Side-chain edits in a nanobody against a Pseudomonas HEAT repeat protein

The site on this HEAT repeat-containing protein from Pseudomonas posed a mixed chemical problem. Its helices presented hydrophobic side chains alongside acidic and basic ones, and an N-terminal loop added a tyrosine. A nanobody had to cover nonpolar surface while accommodating polar groups that are costly to take out of water.

Target sequence: MMNYQAPQPYNKRALEKAFASRDVKSICEALVSVALNDPDWRWAQSKCLEFLRNESPDVRGLAATCLGHIARIHRQLDKEKVLIALREHLDDNIISGQIADALDDIDMFLR

Starting nanobody: QVQLQESGGGLVQPGGSLRLSCAASGFTLNSFIMSWVRQAPGEGREWVSDIIFFISITFYADSVKGRFTIARDNVKNTLYLLMDSLKSDDTAVYYCARRSDLAPDDLEAYRHWGQGTQVTVSS

This is the structural model for those sequences.
Amino acid sequence: MMNYQAPQPYNKRALEKAFASRDVKSICEALVSVALNDPDWRWAQSKCLEFLRNESPDVRGLAATCLGHIARIHRQLDKEKVLIALREHLDDNIISGQIADALDDIDMFLR
Amino acid sequence: QVQLQESGGGLVQPGGSLRLSCAASGFTLNSFIMSWVRQAPGEGREWVSDIIFFISITFYADSVKGRFTIARDNVKNTLYLLMDSLKSDDTAVYYCARRSDLAPDDLEAYRHWGQGTQVTVSS
């Protein structure tokens, strides 16, 4: 049986504090938590879009992966807005694979 | 273009150790969620472990916790699975895979698979 380690109880205030930090690990853990647990796809999308522009390629790549995951789970995103944001990164040599995977997920799961 | 090649499998006795390697080409490991998945004879594929992005956040199936360690070497672009205290139940083909999302139980999230390497634990 496979499980991720159970996250702390879902707490938007704690997540907002993590997102306000400059710590790459804290931001990435918060993005994972939001993408996995938040029933509010609009807030999750807004955080992923914000961090798609982060200076760290680890943060940017994870934000793209999380957008694809949100599309798979919620079958709903602000599709045009998200596609525009992802396509801005198509020539980002470091995260181009995550961008392509997210675009494929959006194409597959959103109609 | 994206290729994953596993190696390091073999025959070991119970209680033994083994290190599996997965060489990646066509992409860099450092920003991807990478997994080890195994398939015992006559069974479905079973998730073993993940490593999430450069900061080495790791997860393990309960059946391997404390015995297996997932690691990566970003310079060599290689993923590892260090297996200790091996049991006969660990006999399987071991695959490395690149995931597109955060759902380890969903085989659709494993878009790129290696060819697998056989691990056999027998006395």
């Amino acid at each position: 049986m496979m499980n991720y380690q159970a996250p702390q109880p879902y707490n938007k205030r704690a997540l907002e504090k993590a997102f306000a930090s400059r710590d790459v690990k804290s931001i990435c853990e918060a993005l994972v938590s939001v993408a996995l647990n938040d029933p509010d796809w609009r807030w999750a999308q807004s955080k992923c879009l914000e961090f798609l522009r982060n200076e760290s390629p680890d943060v940017r790549g994870l934000a793209a992966t999380c957008l694809g995951h949100i599309a798979r789970i919620h079958r709903q995103l602000d599709k045009e807005k998200v596609l525009i944001a992802l396509r801005e990164h198509l020539d980002d040599n470091i995260i181009s694979g995550q961008i392509a995977d997210a675009l494929d997920d959006i194409d597959m799961f959103l109609r | 273009q994206v290729q994953l090649q596993e190696s390091g499998g073999g025959l070991v006795q119970p209680g033994g150790s083994l290190r599996l390697s997965c060489a990646a080409s066509g992409f860099t490991l450092n920003s991807f969620i990478m997994s080890w998945v195994r398939q015992a004879p006559g069974e479905g594929r079973e998730w073993v472990s993940d490593i999430i992005f450069f900061i080495s956040i790791t997860f393990y199936a309960d059946s391997v916790k404390g015995r297996f360690t997932i690691a990566r070497d970003n310079v060599k672009n290689t993923l590892y699975l260090l297996m200790d205290s091996l049991k006969s139940d660990d006999t399987a083909v071991y695959y490395c895979a690149r995931r597109s999302d955060l759902a380890p139980d969903d085989l659709e999230a494993y878009r790129h698979w290696g060819q697998g390497t056989q691990v056999t634990v027998s006395s």

All structures and binding effects here were calculated, and only experiments could confirm them. Numbering runs sequentially along each chain, with no antibody scheme. Each step was made on the best design so far and compared with it.

The first step, P104Y with D105L in CDR3, was predicted to impair binding. The proline had rested against target M2 and Y4, and the aspartate against M2. The variant could not be placed reliably on the target, so there were no new contacts to explain the loss.

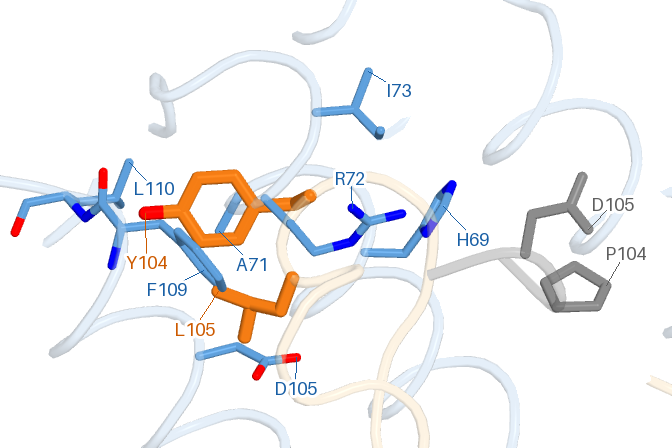
P104Y and D105L laid onto the earlier pose near target H69, R72 and F109, with old side chains gray, new ones orange and target residues blue. Dashes in these pictures mark polar contacts in a single prediction; the text goes by what most predictions agree on, which may be fewer bonds.

Pairing I33T in CDR1 with P104L also reduced predicted binding. Binder I33 had only grazed target T65, while P104 lay against the target's N-terminal loop. No dependable pose emerged. Proline restricts the backbone, so its removal in both steps may have loosened CDR3.

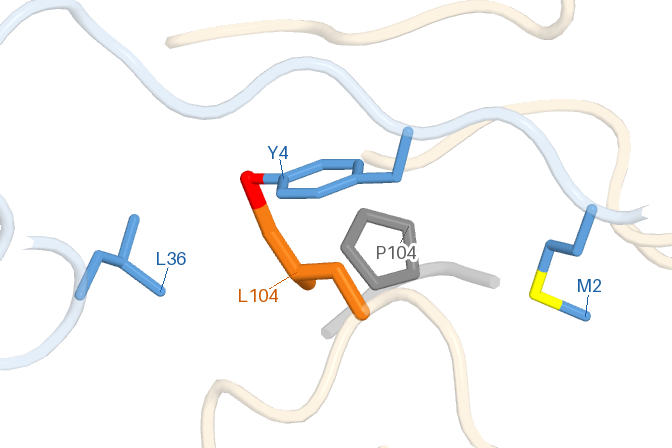
P104L with target M2, Y4 and L36.

S100R in CDR3 was predicted to improve binding greatly. The serine had simply leaned on target D101. The arginine formed salt bridges with target D104 and D105 and lay against F109, probably because it had both the length and the charge for this acidic stretch of helix. Binder D101 also gained a hydrogen bond to target H69 and no longer sat close to the like charge of target D105. These gains apparently outweighed the new arginine's proximity to target R72, and S100R was carried forward.

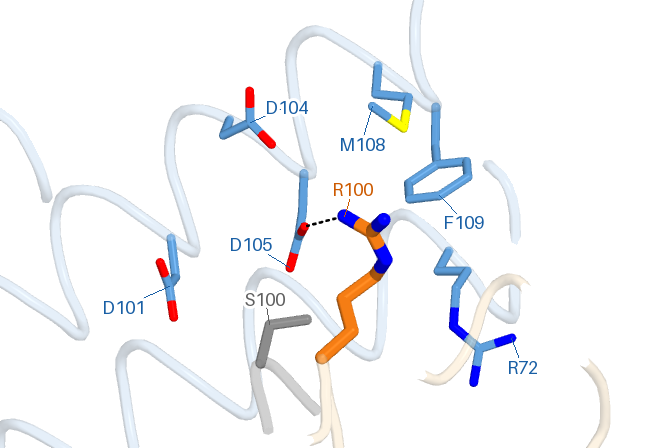
S100R with target R72, D101, D104, D105 and F109.

With I55V in CDR2 and R111E in CDR3, predicted binding fell sharply. The valine kept the isoleucine's contact with target C28 but exchanged K25 for D58. Binder R111 had formed salt bridges with target D101, D104 and D105, whereas the glutamate found no stable partner. Reversing a charge beside that acidic patch seemed the likelier cause, though the edits were not separated.

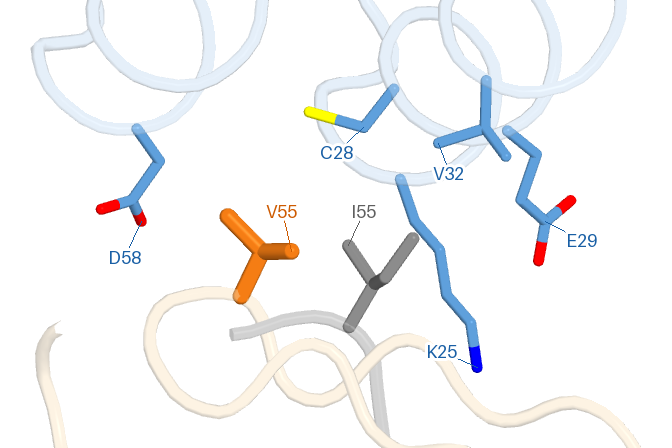
I55V with target K25, C28 and D58.

I55R alone strongly reduced predicted binding. The arginine left target K25 and C28, where the isoleucine had sat, for V24 and a salt bridge with D58. Meanwhile, binder R100 lost its bridge to target D104. A new ion pair was apparently poor compensation for the hydrophobic fit and the contacts disturbed elsewhere.

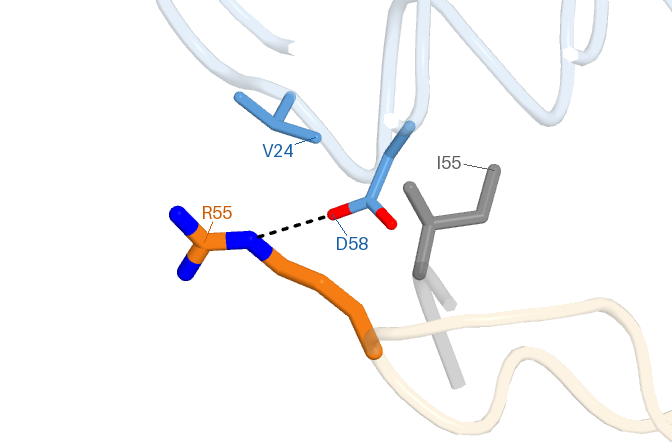
I55R with target V24 and D58, the old binder laid onto the new pose.

F54L in CDR2 together with L102F in CDR3 improved predicted binding. Binder L102 had touched target V32, L36 and H69. The phenylalanine kept these and the backbone hydrogen bond to H69, and extended to Y4 and T65. At binder position 54, leucine retained target D58 but gave up C28 and L62, while binder N30 and S31 gained contacts with D58. Fuller packing by the ring at 102 was a plausible explanation, although this step alone could not show it. Both edits were kept alongside S100R.

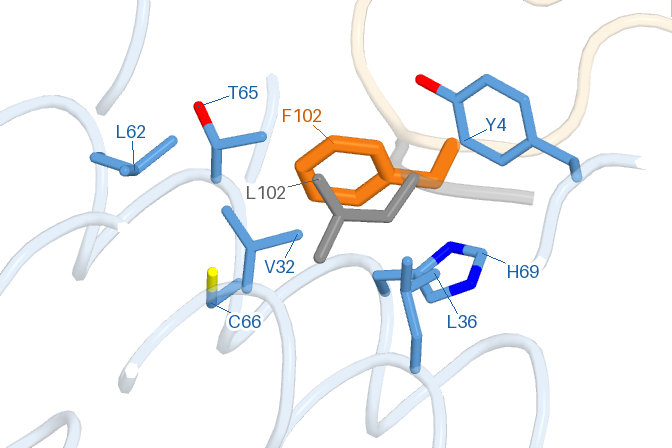
L102F with target Y4, V32, L36, T65 and H69.

P104D was predicted to impair binding severely. The binder traded the proline's contact with target Y4 for a salt bridge to R72, and its pose shifted, with CDR1 losing contacts to target D58. This single edit supported the idea that proline held CDR3 in a useful shape against Y4.

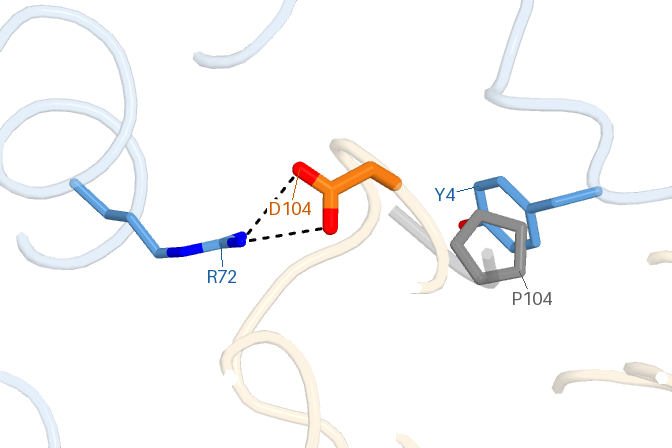
P104D with target Y4 and R72, the old binder laid onto the new pose.

Combining D101S with F102L left predicted binding much reduced. Binder D101 had formed a salt bridge with target R72, and F102 had sat among target Y4, V32, L36, T65 and H69. The step removed a charge and a ring together, and without a trustworthy pose their shares of the loss were unclear.

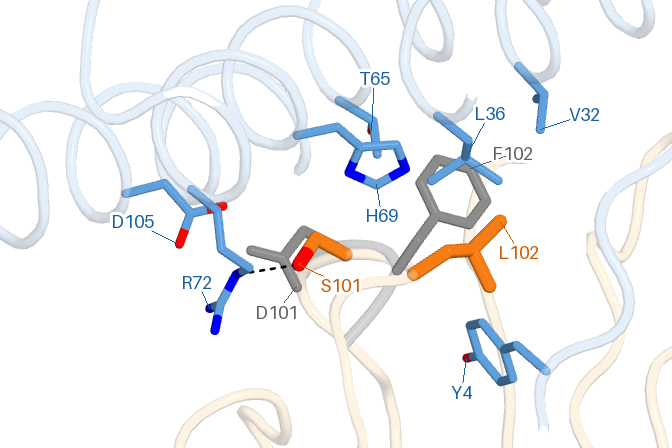
D101S and F102L with target Y4, V32, L36, H69 and R72.

The next step, D50Y in CDR2 with D106W in CDR3, brought a large drop in predicted binding. Binder D50 had hydrogen-bonded to target Y4, but its bulkier replacement made no lasting contact. The tryptophan lay against target R72 and F109 but could not reproduce the aspartate's salt bridge to R72. Added aromatic surface did not seem to repay the lost polar pairings.

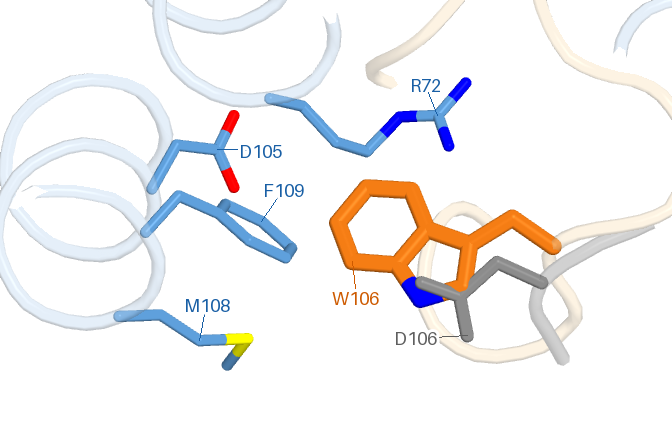
D106W with target R72 and F109.

With L54N and R99I, predicted binding was far lower. The asparagine only brushed target D58, on which the leucine had rested. In CDR3, isoleucine lacked the reach and donor groups with which R99 had hydrogen-bonded to target Y4, and it made no consistent contact. Either loss could have mattered.

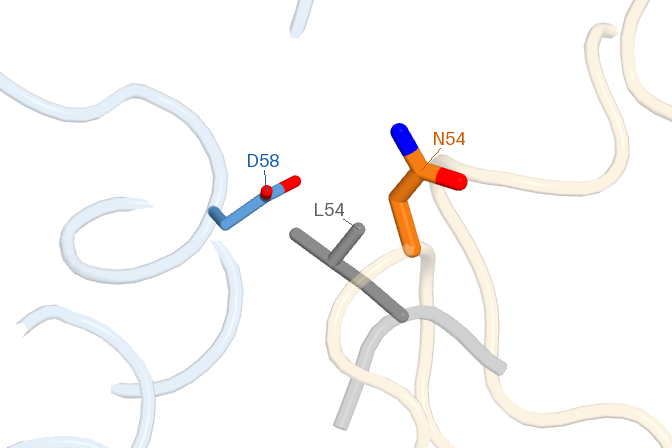
L54N with target D58.

D106N with R111L was predicted to impair binding heavily. Both edits neutralized salt-bridging side chains: binder D106 had paired with target R72, and binder R111 with target D101 and D104. Lost charge complementarity was a reasonable guess, but the modelled complex was too uncertain to interpret.

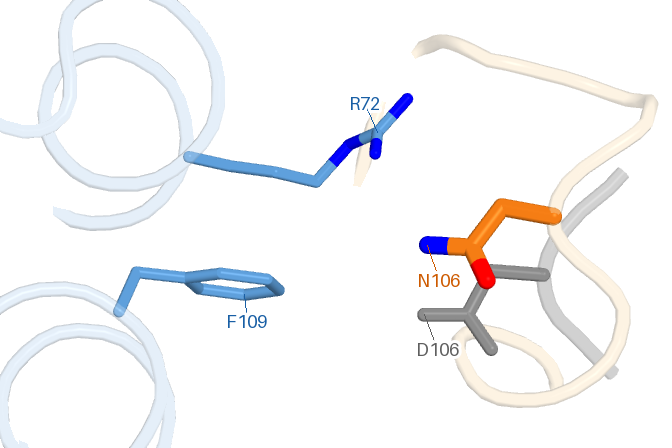
D106N with target R72 and F109.

F102L on its own greatly reduced predicted binding. Of the ring's packing against target Y4, V32, L36, T65 and H69, leucine retained only V32, and the backbone hydrogen bond moved from H69 to Y4. Binder N30 and S31 lost contacts too. Because L54 stayed in place, this reversal isolated the value of F102, which presumably filled the space better and helped seat the other loops.

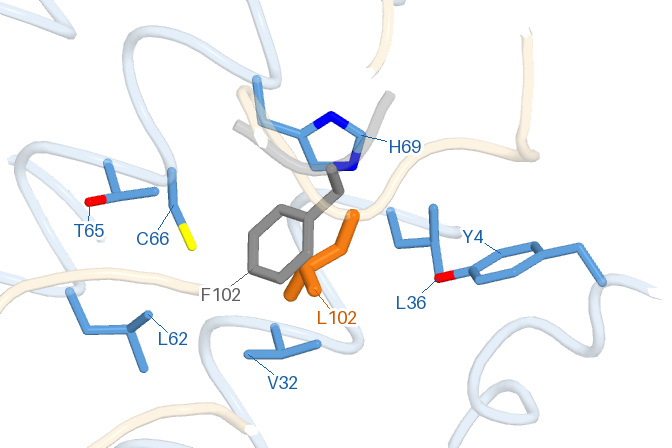
F102L with target Y4, V32, L36, T65 and H69.

After S31G and R99A, predicted binding was much weaker. Glycine kept a backbone hydrogen bond to target Q98 but lost the serine's hold on D58. Alanine could not replace the arginine's hydrogen bond to target Y4, and binder D50 let go of Y4 as well. This hinted that R99 helped position D50, though the paired edit left that open.

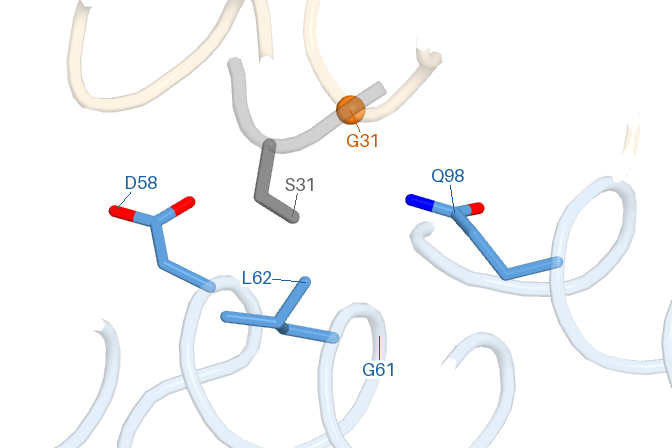
S31G with target D58 and Q98.

F32H in CDR1, combined with D50I, was predicted to impair binding substantially. The phenylalanine had covered target G97 and Q98, while the smaller histidine reached only Q98. Isoleucine lost the aspartate's hydrogen bond and packing with target Y4, and binder F102 also came away from Y4. Both replacements of D50 had thus disturbed contacts with that tyrosine, although neither was tested alone.

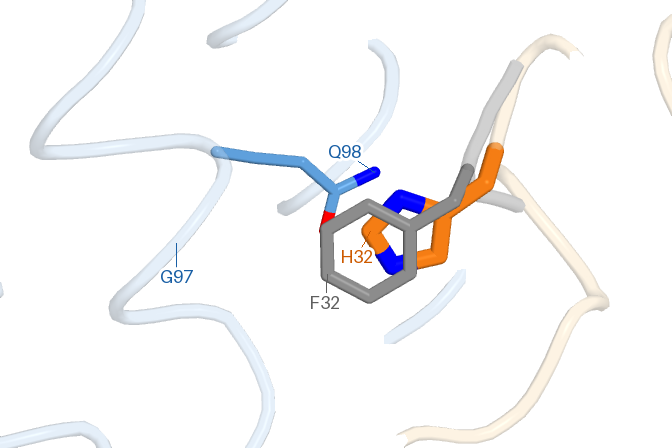
F32H with target G97 and Q98.

P104L with D106E cut predicted binding steeply. The original residues had contacted target Y4 and R72, respectively, and the variant had no reliable placement. Glutamate preserved the charge, which made the missing proline the natural suspect, but the longer acid might also have fitted poorly.

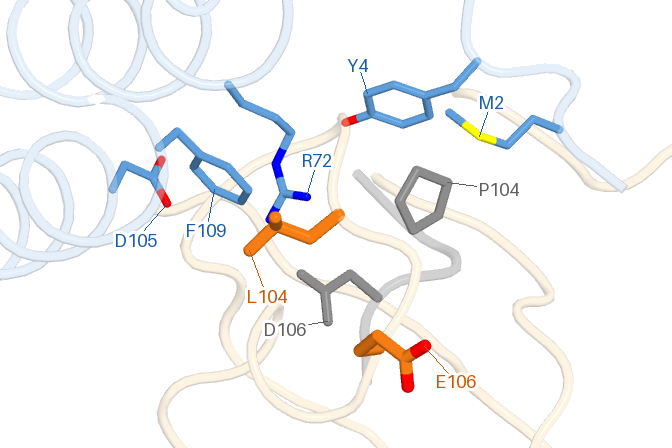
P104L and D106E laid onto the earlier pose, with target M2, Y4 and R72.

When I55R was paired with D105L, predicted binding was again greatly reduced. The leucine touched target M2 just as the aspartate had. The arginine abandoned target K25 and C28 for D58, the pose moved, and binder S31 lost contacts with target D58 and Q98. Given its effect alone earlier, I55R probably accounted for much of this.

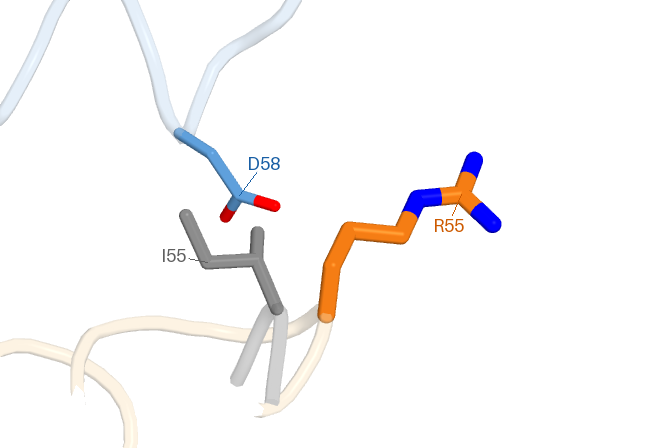
I55R with target D58, the old binder laid onto the new pose.

F102Y was predicted to impair binding severely. The phenylalanine had nestled among target Y4, V32, L36, T65 and H69, but with one added hydroxyl the binder no longer settled into a credible pose. There were no new contacts to inspect, though this largely nonpolar pocket may have offered neither room nor a hydrogen-bonding partner for the extra group.

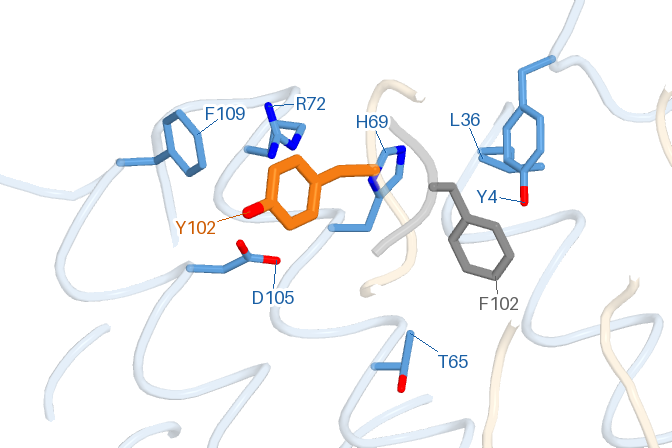
F102Y laid onto the earlier pose, with target Y4, L36, T65 and H69.

F32Y with D105G was predicted to improve binding. Tyrosine preserved the ring's packing against target G97 and Q98 and added a hydrogen bond to the backbone of G97. Glycine left only a faint contact with target M2, where the aspartate had rested. The new hydroxyl offered the most visible explanation, but glycine could also have eased the CDR3 backbone. Both edits entered the best design so far.

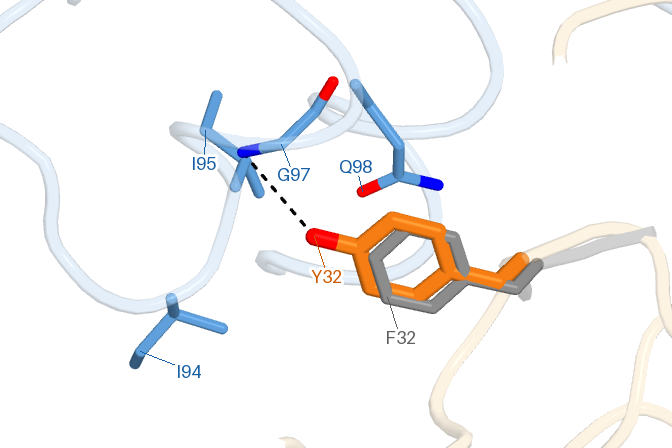
F32Y with target I94, I95, G97 and Q98.

With D101N in CDR3, predicted binding was sharply reduced. The aspartate had lain against target H69, R72 and D105, forming a salt bridge with R72 despite the like charge of D105. Asparagine hydrogen-bonded to target D105 but lost the bridge, and binder I33, I52 and I57 lost packing contacts elsewhere. The attraction to R72 was apparently worth more than relief from the neighbouring acid.

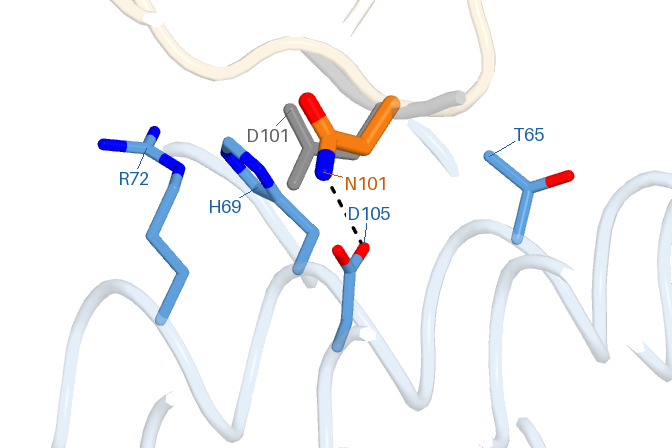
D101N with target T65, H69, R72 and D105.

The best design overall carried F32Y, F54L, S100R, L102F and D105G. It was predicted to bind far better than the start, and its interface was modelled with confidence.

Final nanobody: QVQLQESGGGLVQPGGSLRLSCAASGFTLNSYIMSWVRQAPGEGREWVSDIIFLISITFYADSVKGRFTIARDNVKNTLYLLMDSLKSDDTAVYYCARRRDFAPGDLEAYRHWGQGTQVTVSS

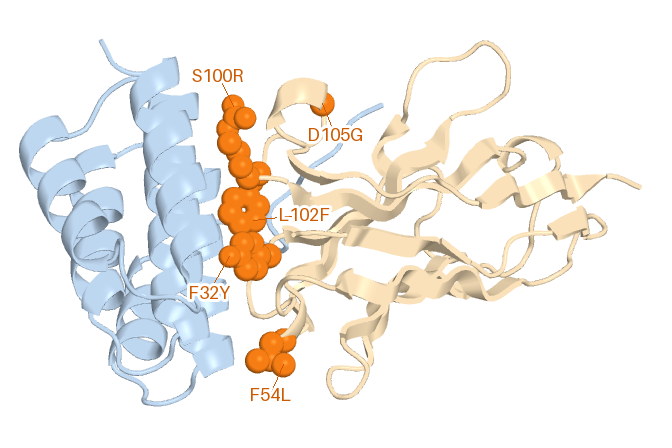
The whole final complex, with the target pale blue, the binder pale orange and the side chains that differ from the start as orange spheres.

Against this target, the predictions favored a CDR3 with a hydrophobic anchor flanked by matched charges. Binder position 102 called for phenylalanine among target Y4, V32, L36, T65 and H69, where leucine seemed too small and tyrosine too long or too polar. Arginines at binder 100 and 111 suited the acidic patch of target D101, D104 and D105, while aspartates at binder 101 and 106 paired with target R72. Proline at binder 104 was preferred against target Y4. Single edits supported the choices at 100, 101, 102 and 104, whereas those at 106 and 111 rested on paired edits.

Around that core, the predictions favored binder D50 and R99 as hydrogen-bonding partners for target Y4, isoleucine at binder 55 against target C28, and binder S31 and Y32 along target D58, G97 and Q98, though most of this evidence also came from pairs. Binder L54 and G105 belonged to improved designs without being shown to help alone. The changes to avoid, by these predictions, were replacing the proline, neutralizing or reversing the paired charges, altering the ring at 102, and putting arginine at 55, even when the replacement offered a new salt bridge or hydrogen bond.